The target is lipid A biosynthesis lauroyl acyltransferase from a Gammaproteobacteria bacterium.

Target sequence, possibly one domain of the enzyme: MIEVAIAWHRDPEEFRDRVTTEGLENLDAALAQGKGVLLLCAHFTTLEFGGFLFNLFYKMDVTYRSNKNPLFDAAMFNGRVRHYPAVHDRKDIRSVMRSLKQGHILWYAPDQDYGAKHSVFVPFFGNQAATITATSRFAGINDSAVVFYSHYRNEDNSGYHLHFSPALENYPTGDQKQDAITINRMVEEAIRKQPDQYLWLHKRFKTQATDKSARPY

Starting binder sequence: SERLRETAQEVKNFAIMLILYAMQFAMSVDDGDEEDTKYYFSEVIDTSQELIDAIEEFISVAEAQ

Predicted complex (target, then binder):
Amino acid sequence: MIEVAIAWHRDPEEFRDRVTTEGLENLDAALAQGKGVLLLCAHFTTLEFGGFLFNLFYKMDVTYRSNKNPLFDAAMFNGRVRHYPAVHDRKDIRSVMRSLKQGHILWYAPDQDYGAKHSVFVPFFGNQAATITATSRFAGINDSAVVFYSHYRNEDNSGYHLHFSPALENYPTGDQKQDAITINRMVEEAIRKQPDQYLWLHKRFKTQATDKSARPY
Amino acid sequence: SERLRETAQEVKNFAIMLILYAMQFAMSVDDGDEEDTKYYFSEVIDTSQELIDAIEEFISVAEAQ
């Protein structure tokens, strides 16, 4: 919560000397193509602060999803508009597509369960998990580059480490199941670096891979 | 040509947007969310027209090549 409050009210430049990066040149190369960047992340405990620190290097467009608590939604929206040039309602696919067509970086989290109708079941840490197919569809918009961004709190609390994968090659493949396997492997790799920082309480497995697509809850 | 590739990409972009809106429409119907259902249906209709327009532009450019 303190990191979220800092992200909503502080200047990321205050933290520059506490941030290290690995692979930032991968993002630089992706941007140089001028075709939009789908910047993937996973739900780590540092999620909001990782987005805040990203502003040290580039600006990115983000999405928000309505919360049942209107006051919390207003606070989250207002905190994000301070640092991001575009904050899209997640329902507004048109404005999301426009960001990618303009060559912008779009921050996107593929590690949520969206139910069987819009997912395929592929391995995640050895178990079948519902994995959304939207990631490969968004990557097709304007032939956007796909880069995985992970953000970690240092174990000694000295600062933060930001990691950027090479842009995916030959993605999407046209095979939605294979594309989902690829994304899950990237998420697994990021989690394995600091598994205690991932939000395991996120209901990643609530939709089962049975014929009836029963939810495990 | 570059223009032909640009128009082909626009067709692809609107086709993807239509698929995504259609998926959201189907989910909102299943959830019984009347407000979202109306919103996504409107976007499906608008995007369908935009896709048609993009296809017509692609054909026009292809015929001029």

All structures and outcomes here are computed by a model, not measured in an assay.

The first step is p.Met17Leu, and owing to this mutation the complex is predicted to strengthen. In the binder's first helix, Met17 packs against target Ile93, Arg94 and Met97, and leucine keeps these partners. Thr47, in the binder's second helix, also gains a hydrogen bond to target Arg94. Leucine may fill the same space with less flexibility to lose on binding. The variant becomes the baseline.

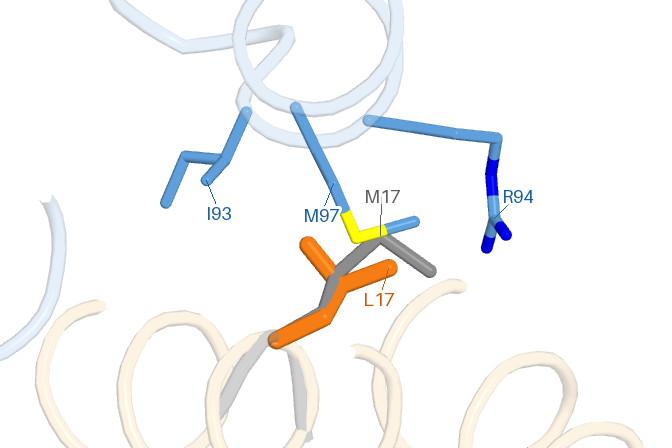
Binder p.Met17Leu beside target Ile93, Arg94 and Met97, with the old side chain gray, the new one orange and target residues blue. Here and below, any dashes link polar atoms that lie close in one sampled model; the description keeps to bonds found in a majority of the models.

After p.Met27Thr, modelled binding moves downward from the baseline. Met27, further along the first helix, lies against target Tyr114 and His118. Threonine replaces this packing with a hydrogen bond to His118, as the backbone of binder Met23 forms another. The polar gains apparently do not repay the lost packing, and Met27 stays.

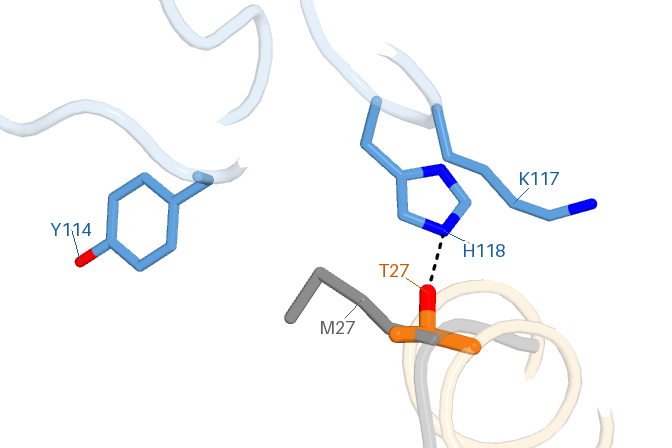
Binder p.Met27Thr with target Tyr114, Lys117 and His118.

The mutation p.Leu20Arg probably makes a much worse binder. Leu20, on the first helix, sits among target Ile93, Ala134, Arg137 and Phe138. With arginine, the model cannot place the binder reliably, so the new contacts are unknown. A positive charge is plausibly unwelcome in a largely hydrophobic site that already has an arginine beside it. Leu20 is retained.

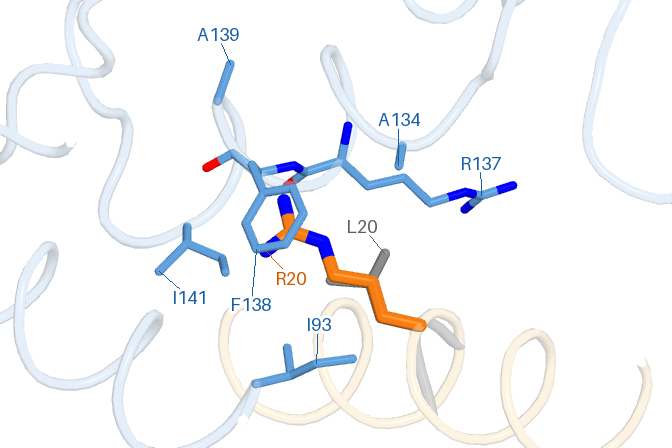
Binder p.Leu20Arg, overlaid on the baseline pose, with target Ile93, Ala134, Arg137 and Phe138.

Together, p.Lys12Arg and p.Glu43Lys greatly weaken predicted binding. In the baseline, Lys12 of the first helix packs against target Gly140 and forms a salt bridge with Asp143, while Glu43 of the second pairs with target Arg94. The variant has no dependable bound arrangement. Arginine preserves the charge at position 12, whereas lysine reverses it at 43 and could repel Arg94, but this step cannot separate their effects. Neither is kept.

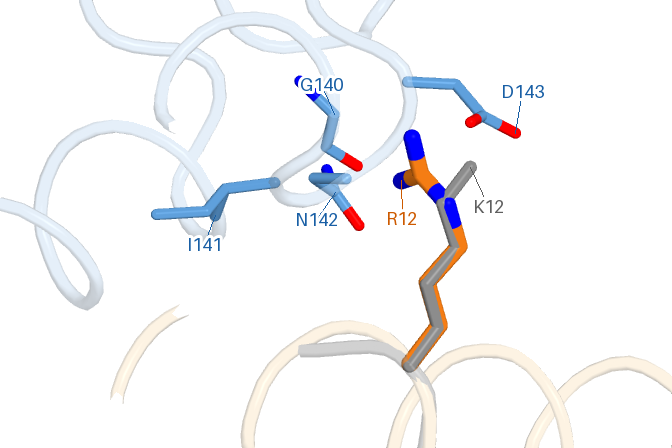
Binder p.Lys12Arg, overlaid on the baseline pose, with target Gly140, Ile141, Asn142 and Asp143.

With p.Asn13Leu and p.Ile16Leu, the complex is expected to weaken sharply. Both lie in the first helix. Asn13 hydrogen-bonds to the backbone of target Asn142, which leucine's side chain cannot do, and Leu13 rests against target Met97 and Lys101 instead. Ile16 covers target Arg137, Gly140 and Ile141, whereas Leu16 reaches only Ile141.

Binder Lys12 gains a hydrogen bond to the backbone of target Gly140, but binder Gln9 loses its packing on target Asn142, and binder Phe14 its packing on target Met97. The pair seems to disturb the fit of this whole stretch of helix, and is discarded.

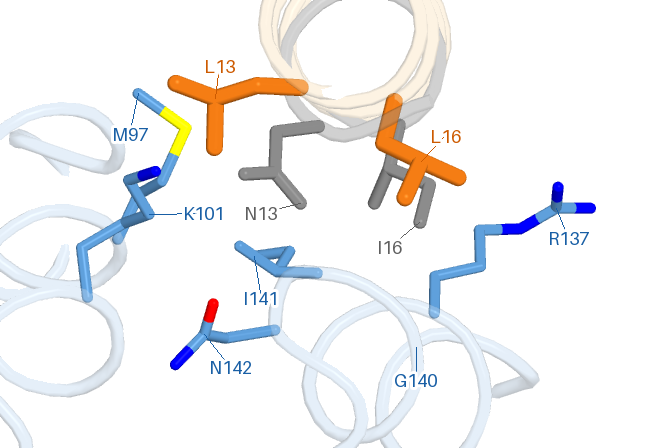
Binder p.Asn13Leu and p.Ile16Leu with target Met97, Lys101, Arg137, Gly140, Ile141 and Asn142.

Following p.Leu20Phe, computed binding falls far below the baseline. The ring keeps leucine's contacts with target Ile93, Arg137 and Phe138, but exchanges Ala134 for Ile141. Binder Ile16 and Ile19 come away from Arg137, and binder Asp30 stops packing against target Lys117. New hydrogen bonds, from binder Gln9 and Asn13 to target Lys35 and Asn142 respectively, do not compensate. The bulkier side chain probably displaces its neighbours, which suggests that shape matters here as well as hydrophobicity. Leucine remains.

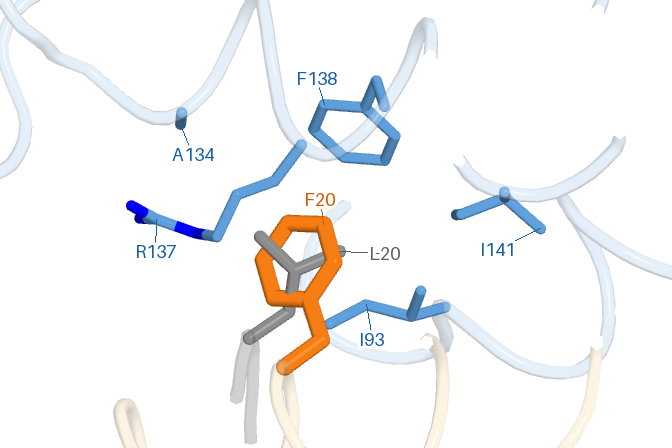
Binder p.Leu20Phe with target Ile93, Ala134, Arg137, Phe138 and Ile141.

The p.Glu10Ile variant is likely a poorer binder. Glu10, early in the first helix, forms a salt bridge with target Lys101, whereas isoleucine finds no lasting partner. Losing a charge pair with nothing in return is the simplest explanation, and the baseline is unchanged.

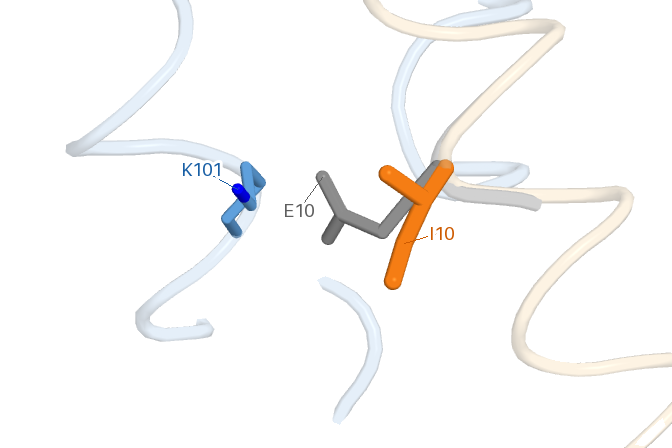
Binder p.Glu10Ile with target Lys101.

Introducing p.Glu43Phe markedly weakens predicted binding. The salt bridge to target Arg94 disappears, and the ring only grazes that residue. Aromatic rings can stack against arginine, but the second helix appears to need a negative charge here, a reading also consistent with the earlier Lys43 variant. Glu43 stays.

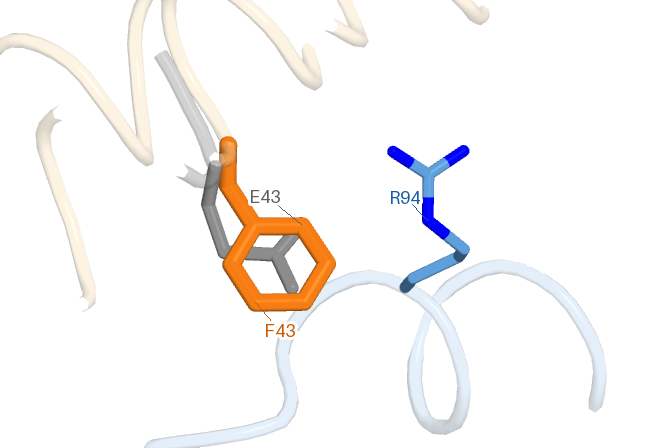
Binder p.Glu43Phe with target Arg94.

Owing to p.Glu10Arg and p.Leu20Met, the modelled complex becomes much weaker. Arg10 gives up the salt bridge to target Lys101 and makes no stable contact of its own. Met20 still packs against target Ile93, Arg137 and Phe138 but, like phenylalanine, misses Ala134. Either loss could contribute, and both mutations are dropped.

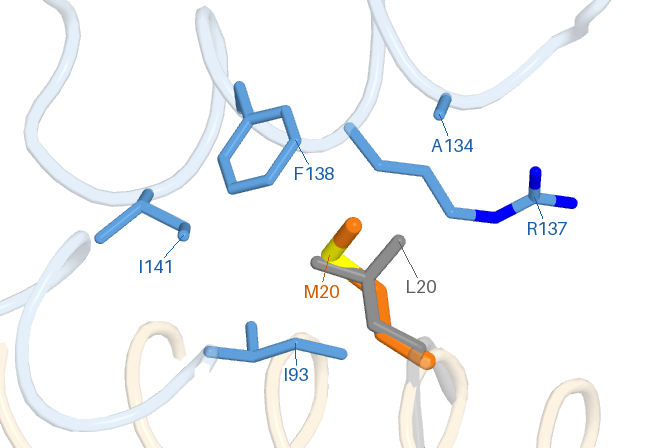
Binder p.Leu20Met with target Ile93, Ala134, Arg137, Phe138 and Ile141.

After p.Met27Lys, binding moves steeply downward in the model. Methionine packs against target Tyr114 and His118, while the lysine variant yields no trustworthy placement from which to read contacts. Lysine has a similar reach, but its charged tip may sit poorly near target Lys117. Taken with the threonine result, this suggests a preference for a long nonpolar side chain, and Met27 is kept.

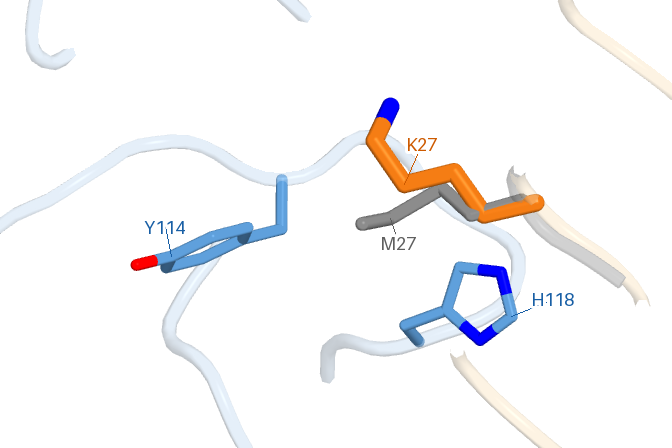
Binder p.Met27Lys, overlaid on the baseline pose, with target Tyr114 and His118.

Combining p.Leu17Ile and p.Tyr21Phe probably gives a worse binder. Ile17 keeps target Ile93 and Met97 but trades Arg94 for Ile141. One helical turn away, Tyr21 packs against Ile93 and hydrogen-bonds to the backbone of Ile93 and Arg94. Phenylalanine, lacking the hydroxyl, preserves only the packing. The altered branching, the missing hydroxyl or both may be responsible, and the pair is set aside.

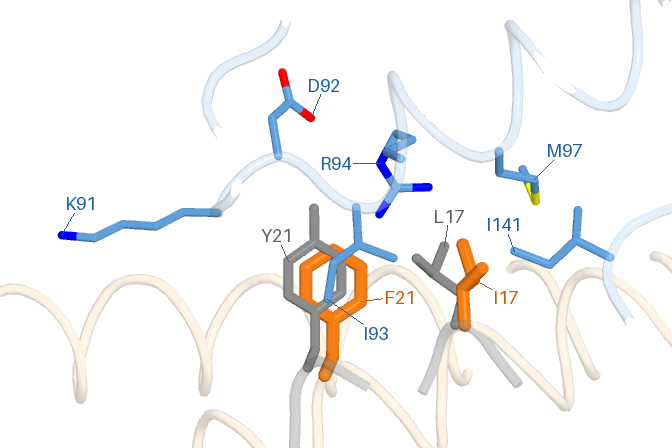
Binder p.Leu17Ile and p.Tyr21Phe with target Ile93, Arg94, Met97 and neighbouring residues.

At the same positions, p.Leu17Tyr and p.Tyr21Val severely weaken computed binding. Tyr17 retains leucine's packing partners and adds a hydrogen bond to the backbone of target Arg94. The small Val21, however, loses tyrosine's hydrogen bonds and scarcely reaches target Ile93. Binder Gln24 now packs against Ile93, and a hydrogen bond to the backbone of target Lys91 passes from binder Tyr39 to Tyr40. A tyrosine at 17 seems unable to stand in for one at 21, although neither mutation is tested alone. The baseline stands.

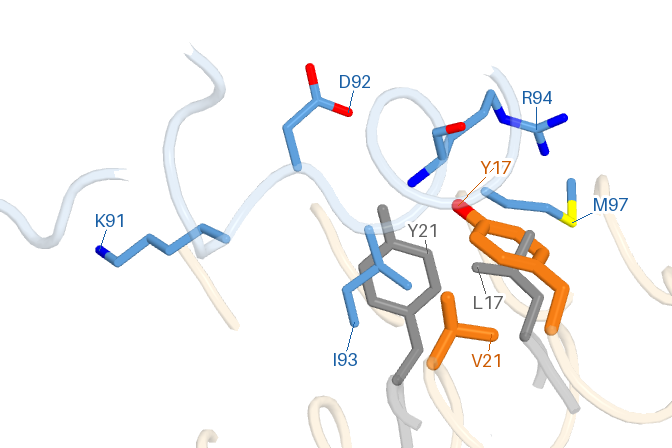
Binder p.Leu17Tyr and p.Tyr21Val with target Lys91, Ile93, Arg94 and Met97.

With p.Lys12Gln, the complex is predicted to weaken. Lysine's packing on target Gly140 and salt bridge to Asp143 give way to hydrogen bonds with the Gly140 backbone and with Asp143. The partners are the same, but a neutral amide presumably holds the acidic loop residue less well than lysine does. Lys12 remains.

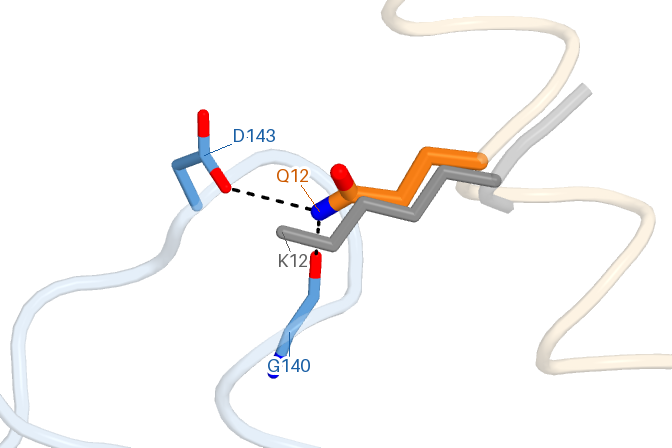
Binder p.Lys12Gln with target Gly140 and Asp143.

After p.Ala26Asp, modelled binding moves upward from the baseline. Ala26, in the first helix, only brushes target His118. Aspartate hydrogen-bonds to that histidine, packs against target Lys117 and forms a salt bridge with it, although binder Asp30 loses its own packing on Lys117. An underused position now complements a basic loop, which likely explains the gain. The mutation joins Leu17 in the baseline.

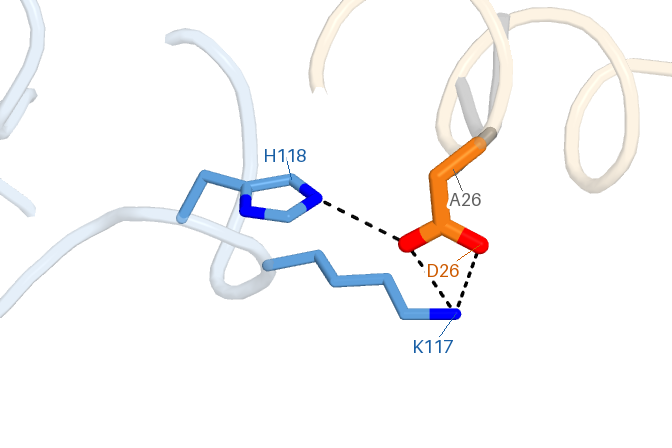
Binder p.Ala26Asp with target Lys117 and His118.

The pair p.Gln9Met and p.Met23Glu probably makes a better binder. Both lie in the first helix. Gln9 packs against target Asn142, and methionine extends this contact to Asp143. Met23 packs against target His118 and Ala134, while glutamate keeps His118, gives up Ala134 and forms a salt bridge with target Arg137. Broader packing and the new charge pair may both help, but their shares are unknown. Both mutations are carried forward.

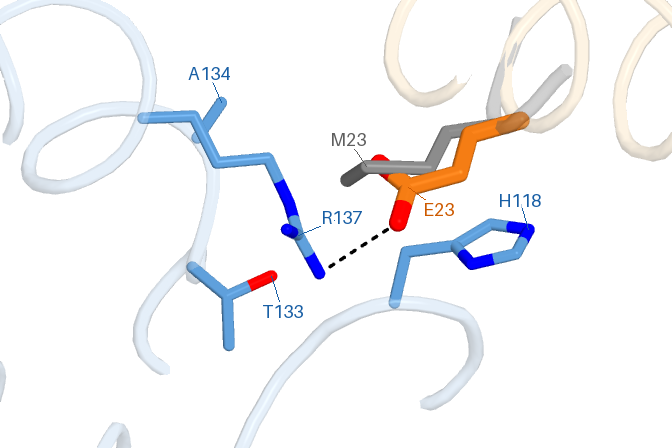
Binder p.Met23Glu with target His118, Thr133, Ala134 and Arg137.

The best design overall carries p.Gln9Met, p.Met17Leu, p.Met23Glu and p.Ala26Asp. It is predicted to bind far better than the starting design, and its interface is modelled with confidence.

Final binder sequence: SERLRETAMEVKNFAILLILYAEQFDMSVDDGDEEDTKYYFSEVIDTSQELIDAIEEFISVAEAQ

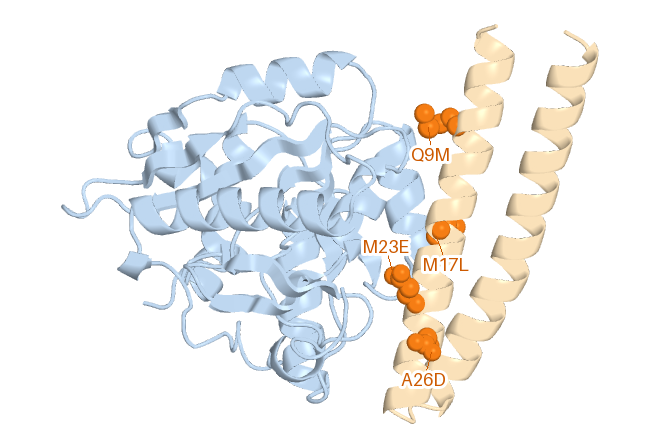
The final complex, with the target pale blue, the binder pale orange and side chains that differ from the start shown as orange spheres.

For this target, the predictions favor a closely fitted hydrophobic face on the binder's first helix. Leu17 lies against target Ile93, Arg94 and Met97, Leu20 against Ile93, Ala134, Arg137 and Phe138, and Ile16 against Arg137, Gly140 and Ile141. Position 27 prefers methionine beside target His118. Binder Asn13 and Tyr21 hydrogen-bond to the target's backbone and appear worth keeping, though they, like Ile16, are changed only in pairs.

Around this face, the predictions favor complementary charges: binder Glu10 for target Lys101, Lys12 for Asp143, Asp26 for Lys117 and, on the second helix, Glu43 for Arg94. Binder Glu23, facing target Arg137, and Met9, against target Asn142 and Asp143, are supported only as a combination. The changes to avoid are extra bulk or positive charge at position 20, a short polar or basic side chain at 27, and the exchange of an existing salt bridge for a neutral side chain or a like charge.